Design review of an antibody Fv against a HalOD1 domain

The target is a HalOD1 output domain-containing protein from Haloarcula.

Target sequence: MTTSSGGSEGFRVGAGESPGDAVLRCVAAEKGCEVLDLAPLQDTIDVHALDQLFEAPGVEALEFSYEGFDVSVEPDRIYLTEQQ

Starting Fv, numbered sequentially along each chain: VH: EVKLHQSGAELVNPGASVKISCKAPGYTDNINWIEWVKQRPGHGLEWIGEINPVKGETNYNEKFKDKATFTADTSSNTAYMQLSSLTSDDSAVYYCAKDSTTYWGQGTTVTVSS VL: DIELTQSPSSMYASLGERVTITCKASQDIVNPINWFQQKPGKSPKTLIYHTGTLQDGVPSRFSGSGSGQDYSLIISSLEFEDMGIYYCLQGSNYPPTFGGGTKLELK

A model of the two together, with the target as the first chain:
Amino acid sequence: MTTSSGGSEGFRVGAGESPGDAVLRCVAAEKGCEVLDLAPLQDTIDVHALDQLFEAPGVEALEFSYEGFDVSVEPDRIYLTEQQ
Amino acid sequence: EVKLHQSGAELVNPGASVKISCKAPGYTDNINWIEWVKQRPGHGLEWIGEINPVKGETNYNEKFKDKATFTADTSSNTAYMQLSSLTSDDSAVYYCAKDSTTYWGQGTTVTVSS
Amino acid sequence: DIELTQSPSSMYASLGERVTITCKASQDIVNPINWFQQKPGKSPKTLIYHTGTLQDGVPSRFSGSGSGQDYSLIISSLEFEDMGIYYCLQGSNYPPTFGGGTKLELK
Repeated sequence: MTTSSGGSEGFRVGAGESPGDAVLRCVAAEKGCEVLDLAPLQDTIDVHALDQLFEAPGVEALEFSYEGFDVSVEPDRIYLTEQQ
Repeated sequence: EVKLHQSGAELVNPGASVKISCKAPGYTDNINWIEWVKQRPGHGLEWIGEINPVKGETNYNEKFKDKATFTADTSSNTAYMQLSSLTSDDSAVYYCAKDSTTYWGQGTTVTVSS
Repeated sequence: DIELTQSPSSMYASLGERVTITCKASQDIVNPINWFQQKPGKSPKTLIYHTGTLQDGVPSRFSGSGSGQDYSLIISSLEFEDMGIYYCLQGSNYPPTFGGGTKLELK
């Protein structure tokens, strides 16, 4: 089974995995590269702030553009949609 | 401690269907997805899929997409898995789980008579 | 699918012994292996998540480590209550997959 970009399945956030780390992992997997090959996520969004935001139970989603994707971060899922 | 409560053991005939429930009290936890896992004695564990009761979304392991159907009732905090067209290969203990398979229900044994 | 191969499939160990259980992935895993214990007739209990972080309430004699394809669960000094079956799990790549288990028995 392969994970599709922008599909309804999305990517799982692992137990105890920070949202920032999950974004990096998912984008690297979708592009077929290593995390070190990606632009620093910090240049796009404050990674500490992203991680802190999702510690609260009321956050539904946060969306931003990164590495050619529209990224949607939810408490336990990440969705990637390729930008056109 | 998070507790998931599953329905009791089932003894069923080949070709029948069975529906297993998983009650997830305390939706005040940040729980969006309820997952299902199959364990056969001596055959290990297999992830069947998951349902988000609030969003109404499901994800199925391709291996189980024609075997399992997930539903949920948010008013009772209960998720369901229906298994169809039962064969002896479906005899197993079935678990519900949450938080990326971190918290587990007590299991429901399904026995398909031969 | 990512295959997880656990070693050994079963073992005997004495009280106080250091026990090491390994889990090898069929490809590099960027993110975490979870470890859980299952006792006969009981549901699984998560011990370690994110490769090396102990779940609350789990004794400090348990630890985990690893990267890439190679991961380990270590029990520094075996106690009687540690008997059971141990599984590794990768849950971040679809579908989540489990190791085949390691049965730990008292010598």

All structures here are predicted, and the binding changes are a model's assessment of those structures, not measurements.

Round 1. VH Val54→Arg + VL Val30→Arg. Val54, in CDR-H2, has no steady contact, while Val30, in CDR-L1, rests against target Arg25. The pair is predicted to strengthen binding and becomes the baseline. The Fv repositions, VH Arg54 forms a salt bridge with target Glu60, and VL Arg30 only grazes target Ala29. The new charge pair is the likelier source of the gain, though neither edit is tested alone.

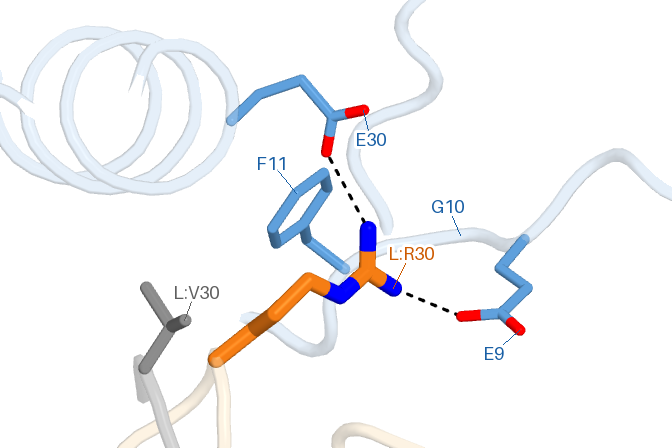
VL Val30→Arg near target Glu9, Gly10, Phe11 and Glu30, with the old binder overlaid on the new pose, the old side chain gray, the new one orange and target residues blue. In every panel, a dashed line is a polar contact in that particular model; the text follows the consensus of the predictions, so the two can differ.

Round 2. VH Asn32→Lys. This CDR-H1 asparagine lies against target Pro75 and Asp76. The predicted effect is positive, and the edit is kept. Lysine retains both neighbors as the pose adjusts, bringing VH Thr28 to target Pro57 and VH Ile31 to target Glu60 and Pro75. An unfavorable approach between VH Asp99 and target Asp76 disappears. Positive charge probably suits this acidic patch, even without a salt bridge.

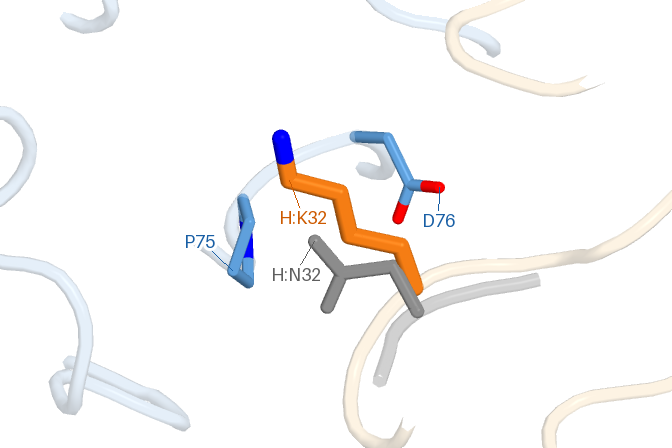
VH Asn32→Lys beside target Pro75 and Asp76.

Round 3. VH Ile31→Arg + VL Pro32→Leu. Ile31, in CDR-H1, touches target Gly58, Glu60 and Pro75; Pro32, in CDR-L1, has no stable partner. The variant underperforms in silico and is dropped. VL Leu32 reaches target Glu17 and Arg25, but in the altered pose VH Arg31 only brushes target Asp76, and VH Lys32 loses both its partners. The loosened CDR-H1 may explain the result, without showing which edit causes it.

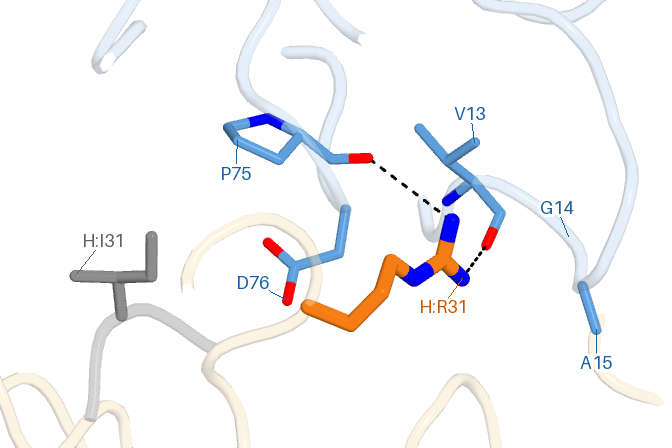
VH Ile31→Arg near target Val13, Gly14, Ala15, Pro75 and Asp76, with the old binder overlaid on the new pose.

Round 4. VH Asp99→Pro + VL Asn31→His + VL Tyr49→Trp + VL Tyr94→Phe. Asp99 (CDR-H3) and Asn31 (CDR-L1) skim target Ala15 and Arg25, respectively. Framework Tyr49 covers target Ala15 and Gly16, and Tyr94 (CDR-L3) contacts target Glu9 and Arg12 and hydrogen-bonds to Arg77. The set is predicted to weaken binding sharply, so the baseline stands. VL His31 and Trp49 gain hydrogen bonds to target Arg25 and the Ala15 backbone, but VL Phe94 keeps only target Glu9, and VH Pro99 has no steady contact. Losing the tyrosine hydroxyl and constraining CDR-H3 are both plausible costs.

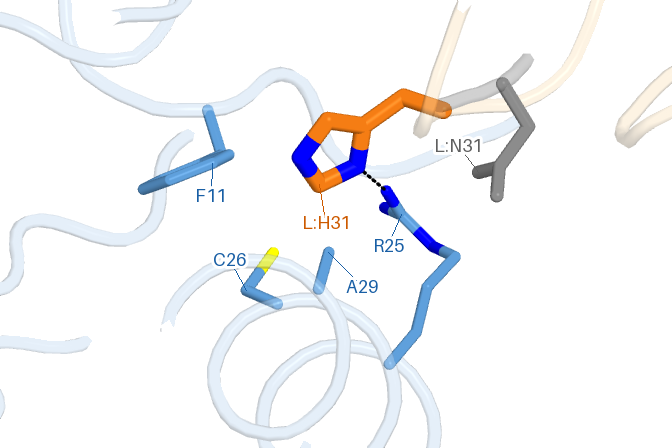
VL Asn31→His near target Phe11, Arg25, Cys26 and Ala29, with the old binder overlaid on the new pose.

Round 5. VH Ile31→Arg + VH Thr101→Phe + VL Gly52→Asp + VL Asn93→Tyr. Ile31 still touches target Gly58, Glu60 and Pro75, and Thr101 (CDR-H3) hydrogen-bonds to target Arg12. Gly52 (CDR-L2) and Asn93 (CDR-L3) have no regular partners. Together the edits are predicted to stabilize the complex, and all are carried forward. In a changed pose, VH Arg31 hydrogen-bonds to the target backbone at Ala56, Pro57 and Val59. VL Tyr93 lies against target Phe11 and hydrogen-bonds to Arg25, while VH Glu35 gains a salt bridge to target Arg77. VH Phe101 only grazes the target, and VL Asp52 stays clear. Arg31 and Tyr93 look the likeliest contributors, though the arginine's different placement in round 3 suggests it depends on context.

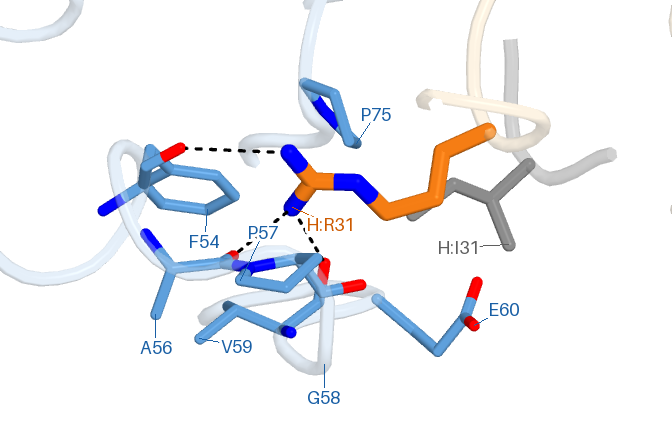
VH Ile31→Arg beside target Ala56, Pro57, Val59, Glu60 and Pro75.

Round 6. VH Glu50→Arg + VL Tyr93→Phe. Glu50, in CDR-H2, forms salt bridges with target Arg12 and Arg77, while Tyr93 engages target Phe11 and Arg25. The predicted effect is strongly negative, and the pair is discarded. The model cannot place this variant reliably, so its contacts are unknown. Putting positive charge between the target arginines is the probable cause, although the missing hydroxyl may contribute.

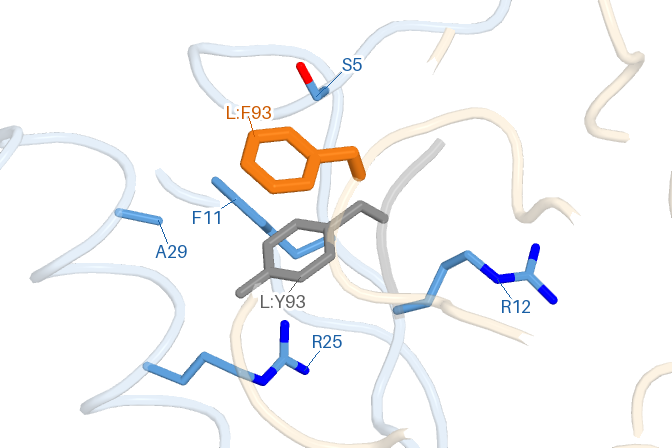
VL Tyr93→Phe near target Phe11, Arg12, Arg25 and Ala29, with the variant overlaid on the earlier design's pose.

Round 7. VH Thr102→Val. This CDR-H3 threonine makes only glancing contact with target Ala15. Predicted binding is essentially unchanged, and the baseline keeps threonine. The similarly shaped valine touches the same residue just as lightly, suggesting that the hydroxyl matters little here.

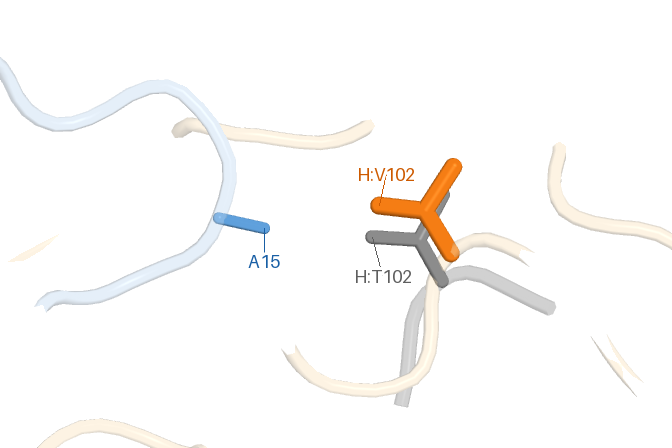
VH Thr102→Val beside target Ala15.

Round 8. VL Tyr93→Arg. The tyrosine sits against target Phe11 and Arg25, hydrogen-bonding to the latter. Arginine is predicted to destabilize the complex and is not kept. It gives up both partners for a faint contact with target Ala29, and VH Arg54 no longer lies against target Glu60. Losing the ring probably matters, and positive charge may be unwelcome beside target Arg25.

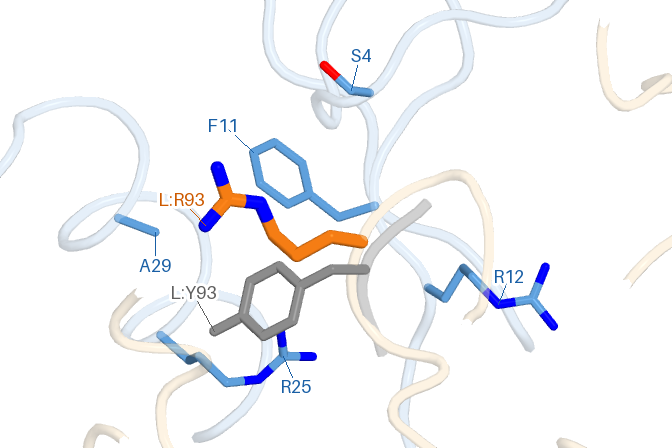
VL Tyr93→Arg near target Phe11, Arg12, Arg25 and Ala29.

Round 9. VH Glu35→Asp + VL Ser92→Tyr. Glu35, in CDR-H1, pairs with target Arg12 and Arg77; Ser92, in CDR-L3, shares a backbone hydrogen bond with target Arg12. This variant underperforms badly in silico, leaving the baseline unchanged. VH Asp35 bridges only to target Arg12. VL Tyr92 meets target Phe11 and Ala29 without the backbone bond, and VL Arg30 and Pro32 leave target Arg25. The shorter acid may fall short of target Arg77, and the bulky ring may displace CDR-L1.

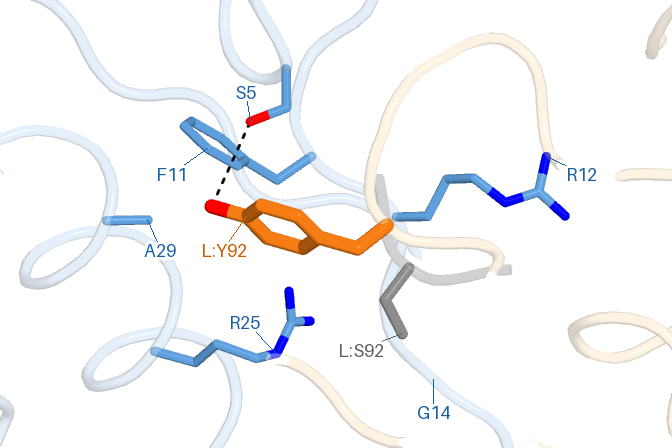
VL Ser92→Tyr near target Phe11, Arg12, Arg25 and Ala29.

Round 10. VL Arg30→Leu + VL Gly91→Gln. Arg30 lies along target Arg25 and Ala29 and hydrogen-bonds to the Cys33 backbone. Gly91, in CDR-L3, binds target Arg12 through its own backbone. The edits are predicted to weaken binding and are set aside. The Fv moves, VL Leu30 touches target Phe11 and Ala29, and VL Gln91 hydrogen-bonds to target Arg12. These contacts apparently fail to offset the lost backbone bonds involving target Cys33 and VL Ser92.

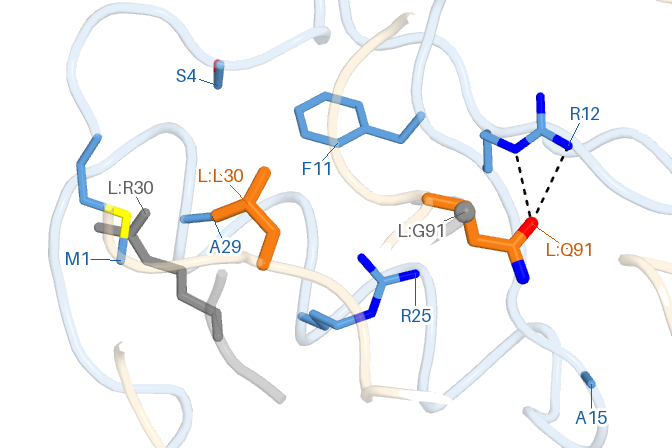
VL Arg30→Leu + VL Gly91→Gln near target Phe11, Arg12, Arg25 and Ala29, with the old binder overlaid on the new pose.

Round 11. VL Tyr94→Ser. The tyrosine runs along target Gly10, Phe11 and Arg12 and hydrogen-bonds to Arg77. The predicted effect is negative, so tyrosine stays. Serine finds a hydrogen bond to target Glu9 but loses the old partners. The position seems to need both a ring to cover the loop and a hydroxyl held far enough out to reach target Arg77.

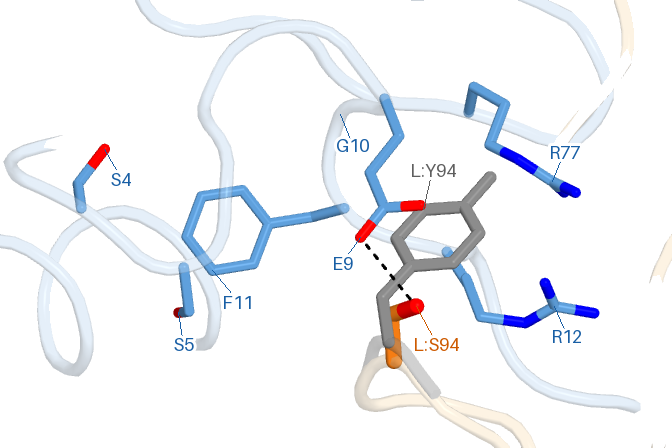
VL Tyr94→Ser near target Glu9, Gly10, Phe11, Arg12 and Arg77.

Round 12. VL Tyr93→Gly. The edit removes the side chain that engages target Phe11 and Arg25. Glycine underperforms the baseline in silico and is dropped. It only skims target Glu9, and as the Fv resettles, VL Arg30 leaves target Arg25 and VH Ser100 leaves target Ala15. Since uncharged glycine also loses, repulsion is unlikely to be the whole story in round 8; the tyrosine's own contacts appear to count.

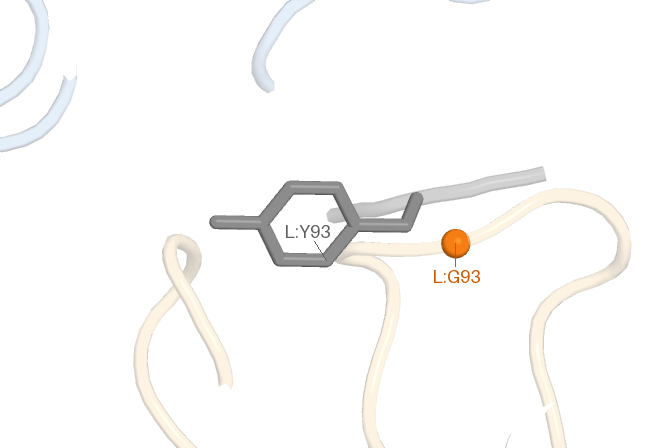
VL Tyr93→Gly, with the old binder overlaid on the new pose and no target residue close enough to draw.

Round 13. VL Asn34→Gly + VL Tyr94→Leu. Asn34, in CDR-L1, lightly touches target Ala15, while Tyr94 spans target Gly10 to Arg12 and bonds to Arg77. The pair is predicted to destabilize the complex severely and is not adopted. VL Gly34 has no lasting contact. VL Leu94 touches target Glu9 and Arg12, but target Arg77 loses both the hydrogen bond and its salt bridge with VH Glu35. This fits the other replacements of Tyr94, though the glycine may add to the cost.

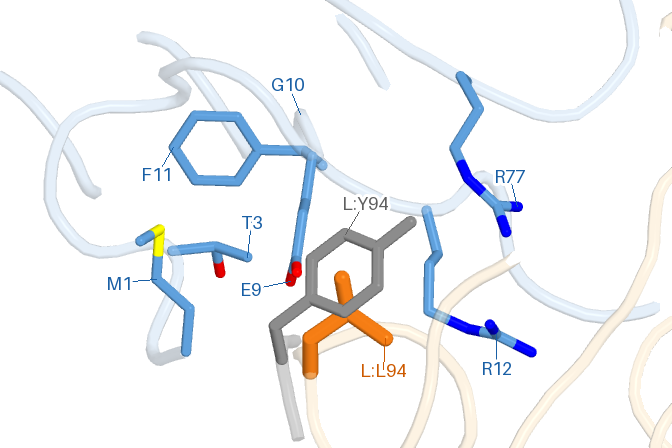
VL Tyr94→Leu near target Glu9, Gly10, Phe11, Arg12 and Arg77.

Round 14. VL Pro32→Leu + VL Ser92→Met. Pro32 now rests on target Arg25, and Ser92 makes its backbone bond to target Arg12. The variant outperforms in silico and becomes the baseline. VL Leu32 keeps target Arg25, while VL Met92 trades the backbone bond for contact with target Phe11 and Arg25. The pose changes, switching VH Arg31 to the target backbone at Val13 and Gly14. Flexible methionine may fit here more easily than tyrosine, but the leucine and the rearrangement could share the credit.

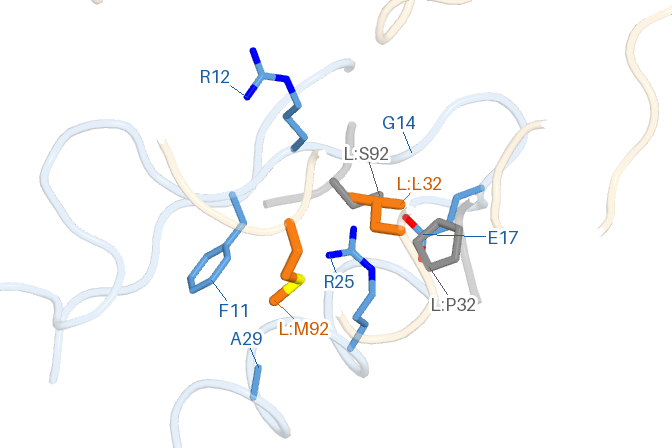
VL Pro32→Leu + VL Ser92→Met near target Phe11, Arg12, Glu17 and Arg25.

Round 15. VH Arg31→Lys + VL Arg30→Gly. Arg31 hydrogen-bonds to the target backbone at Val13 and Gly14 and touches Asp76. Arg30 follows the target helix at Arg25, Ala28 and Ala29 and bonds to the Cys33 backbone. The edits are predicted to weaken binding, so both arginines remain. VH Lys31 touches target Pro75 and Asp76 without the backbone bonds, and VL Gly30 loses hold entirely. Arginine's reach and branched hydrogen-bonding tip probably matter at one or both positions.

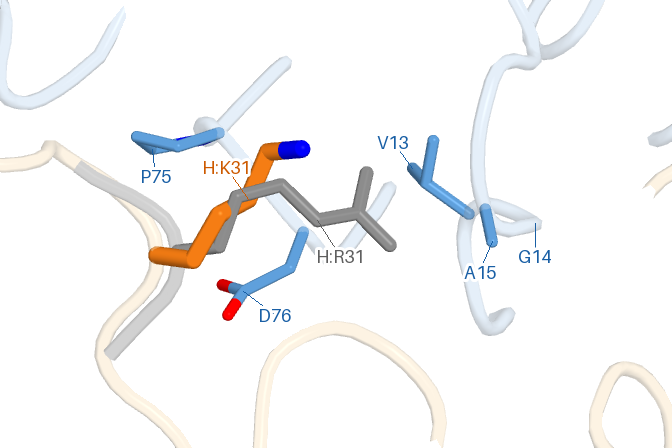
VH Arg31→Lys near target Val13, Gly14, Pro75 and Asp76.

Round 16. VL Leu32→Ser + VL Met92→Ile. Both old side chains lie against target Arg25, and Met92 also reaches target Phe11. The predicted effect is negative, and the baseline is retained. VL Ser32 falls out of contact, while VL Ile92 touches target Gly14 and Arg25 but misses Phe11. The Fv shifts, returning VH Arg31 to the target backbone at Pro57 and Val59. The shorter side chains probably cover this patch less well.

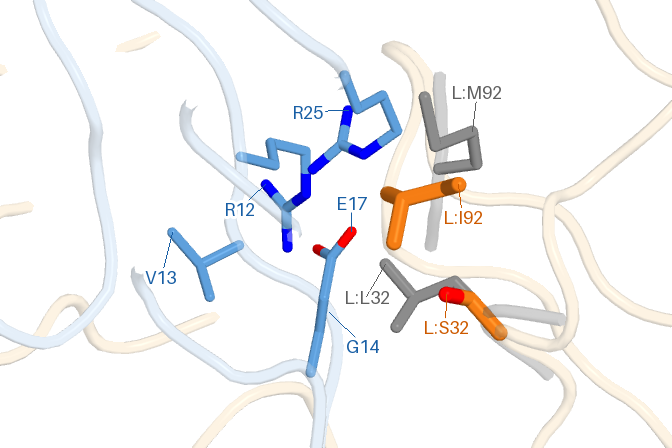
VL Leu32→Ser + VL Met92→Ile near target Arg12, Gly14, Glu17 and Arg25, with the old binder overlaid on the new pose.

The best design is that of round 14, which has a confidently modelled interface and is predicted to bind far more strongly than the starting Fv. It carries VH Ile31→Arg + Asn32→Lys + Val54→Arg + Thr101→Phe and VL Val30→Arg + Pro32→Leu + Gly52→Asp + Ser92→Met + Asn93→Tyr.

Final sequence: VH: EVKLHQSGAELVNPGASVKISCKAPGYTDNRKWIEWVKQRPGHGLEWIGEINPRKGETNYNEKFKDKATFTADTSSNTAYMQLSSLTSDDSAVYYCAKDSFTYWGQGTTVTVSS VL: DIELTQSPSSMYASLGERVTITCKASQDIRNLINWFQQKPGKSPKTLIYHTDTLQDGVPSRFSGSGSGQDYSLIISSLEFEDMGIYYCLQGMYYPPTFGGGTKLELK

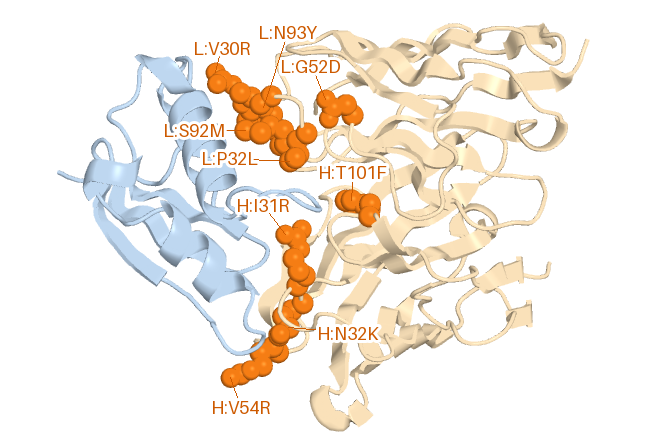
The final complex, with the target pale blue, the binder pale orange and side chains that differ from the start as orange spheres.

The predictions favor meeting target Arg12 and Arg77 with glutamates at VH 35 and 50 and tyrosine at VL 94. The target's acidic residues suit basic partners: VH Lys32 by Asp76, VH Arg54 at Glu60 and VH Lys55 at Glu74. Arginines at VH 31 and VL 30 reach exposed target backbone. Around target Phe11 and Arg25, the model prefers tyrosine at VL 93, with long nonpolar side chains at VL 32 and 92.

The predictions disfavor reversing or shortening the central glutamates, replacing either CDR-L3 tyrosine, and shrinking the side chains that face the target helix. Edits tested alone support only VH Lys32, VL Tyr93 and VL Tyr94; the other preferences are inferred from combined edits or modelled contacts.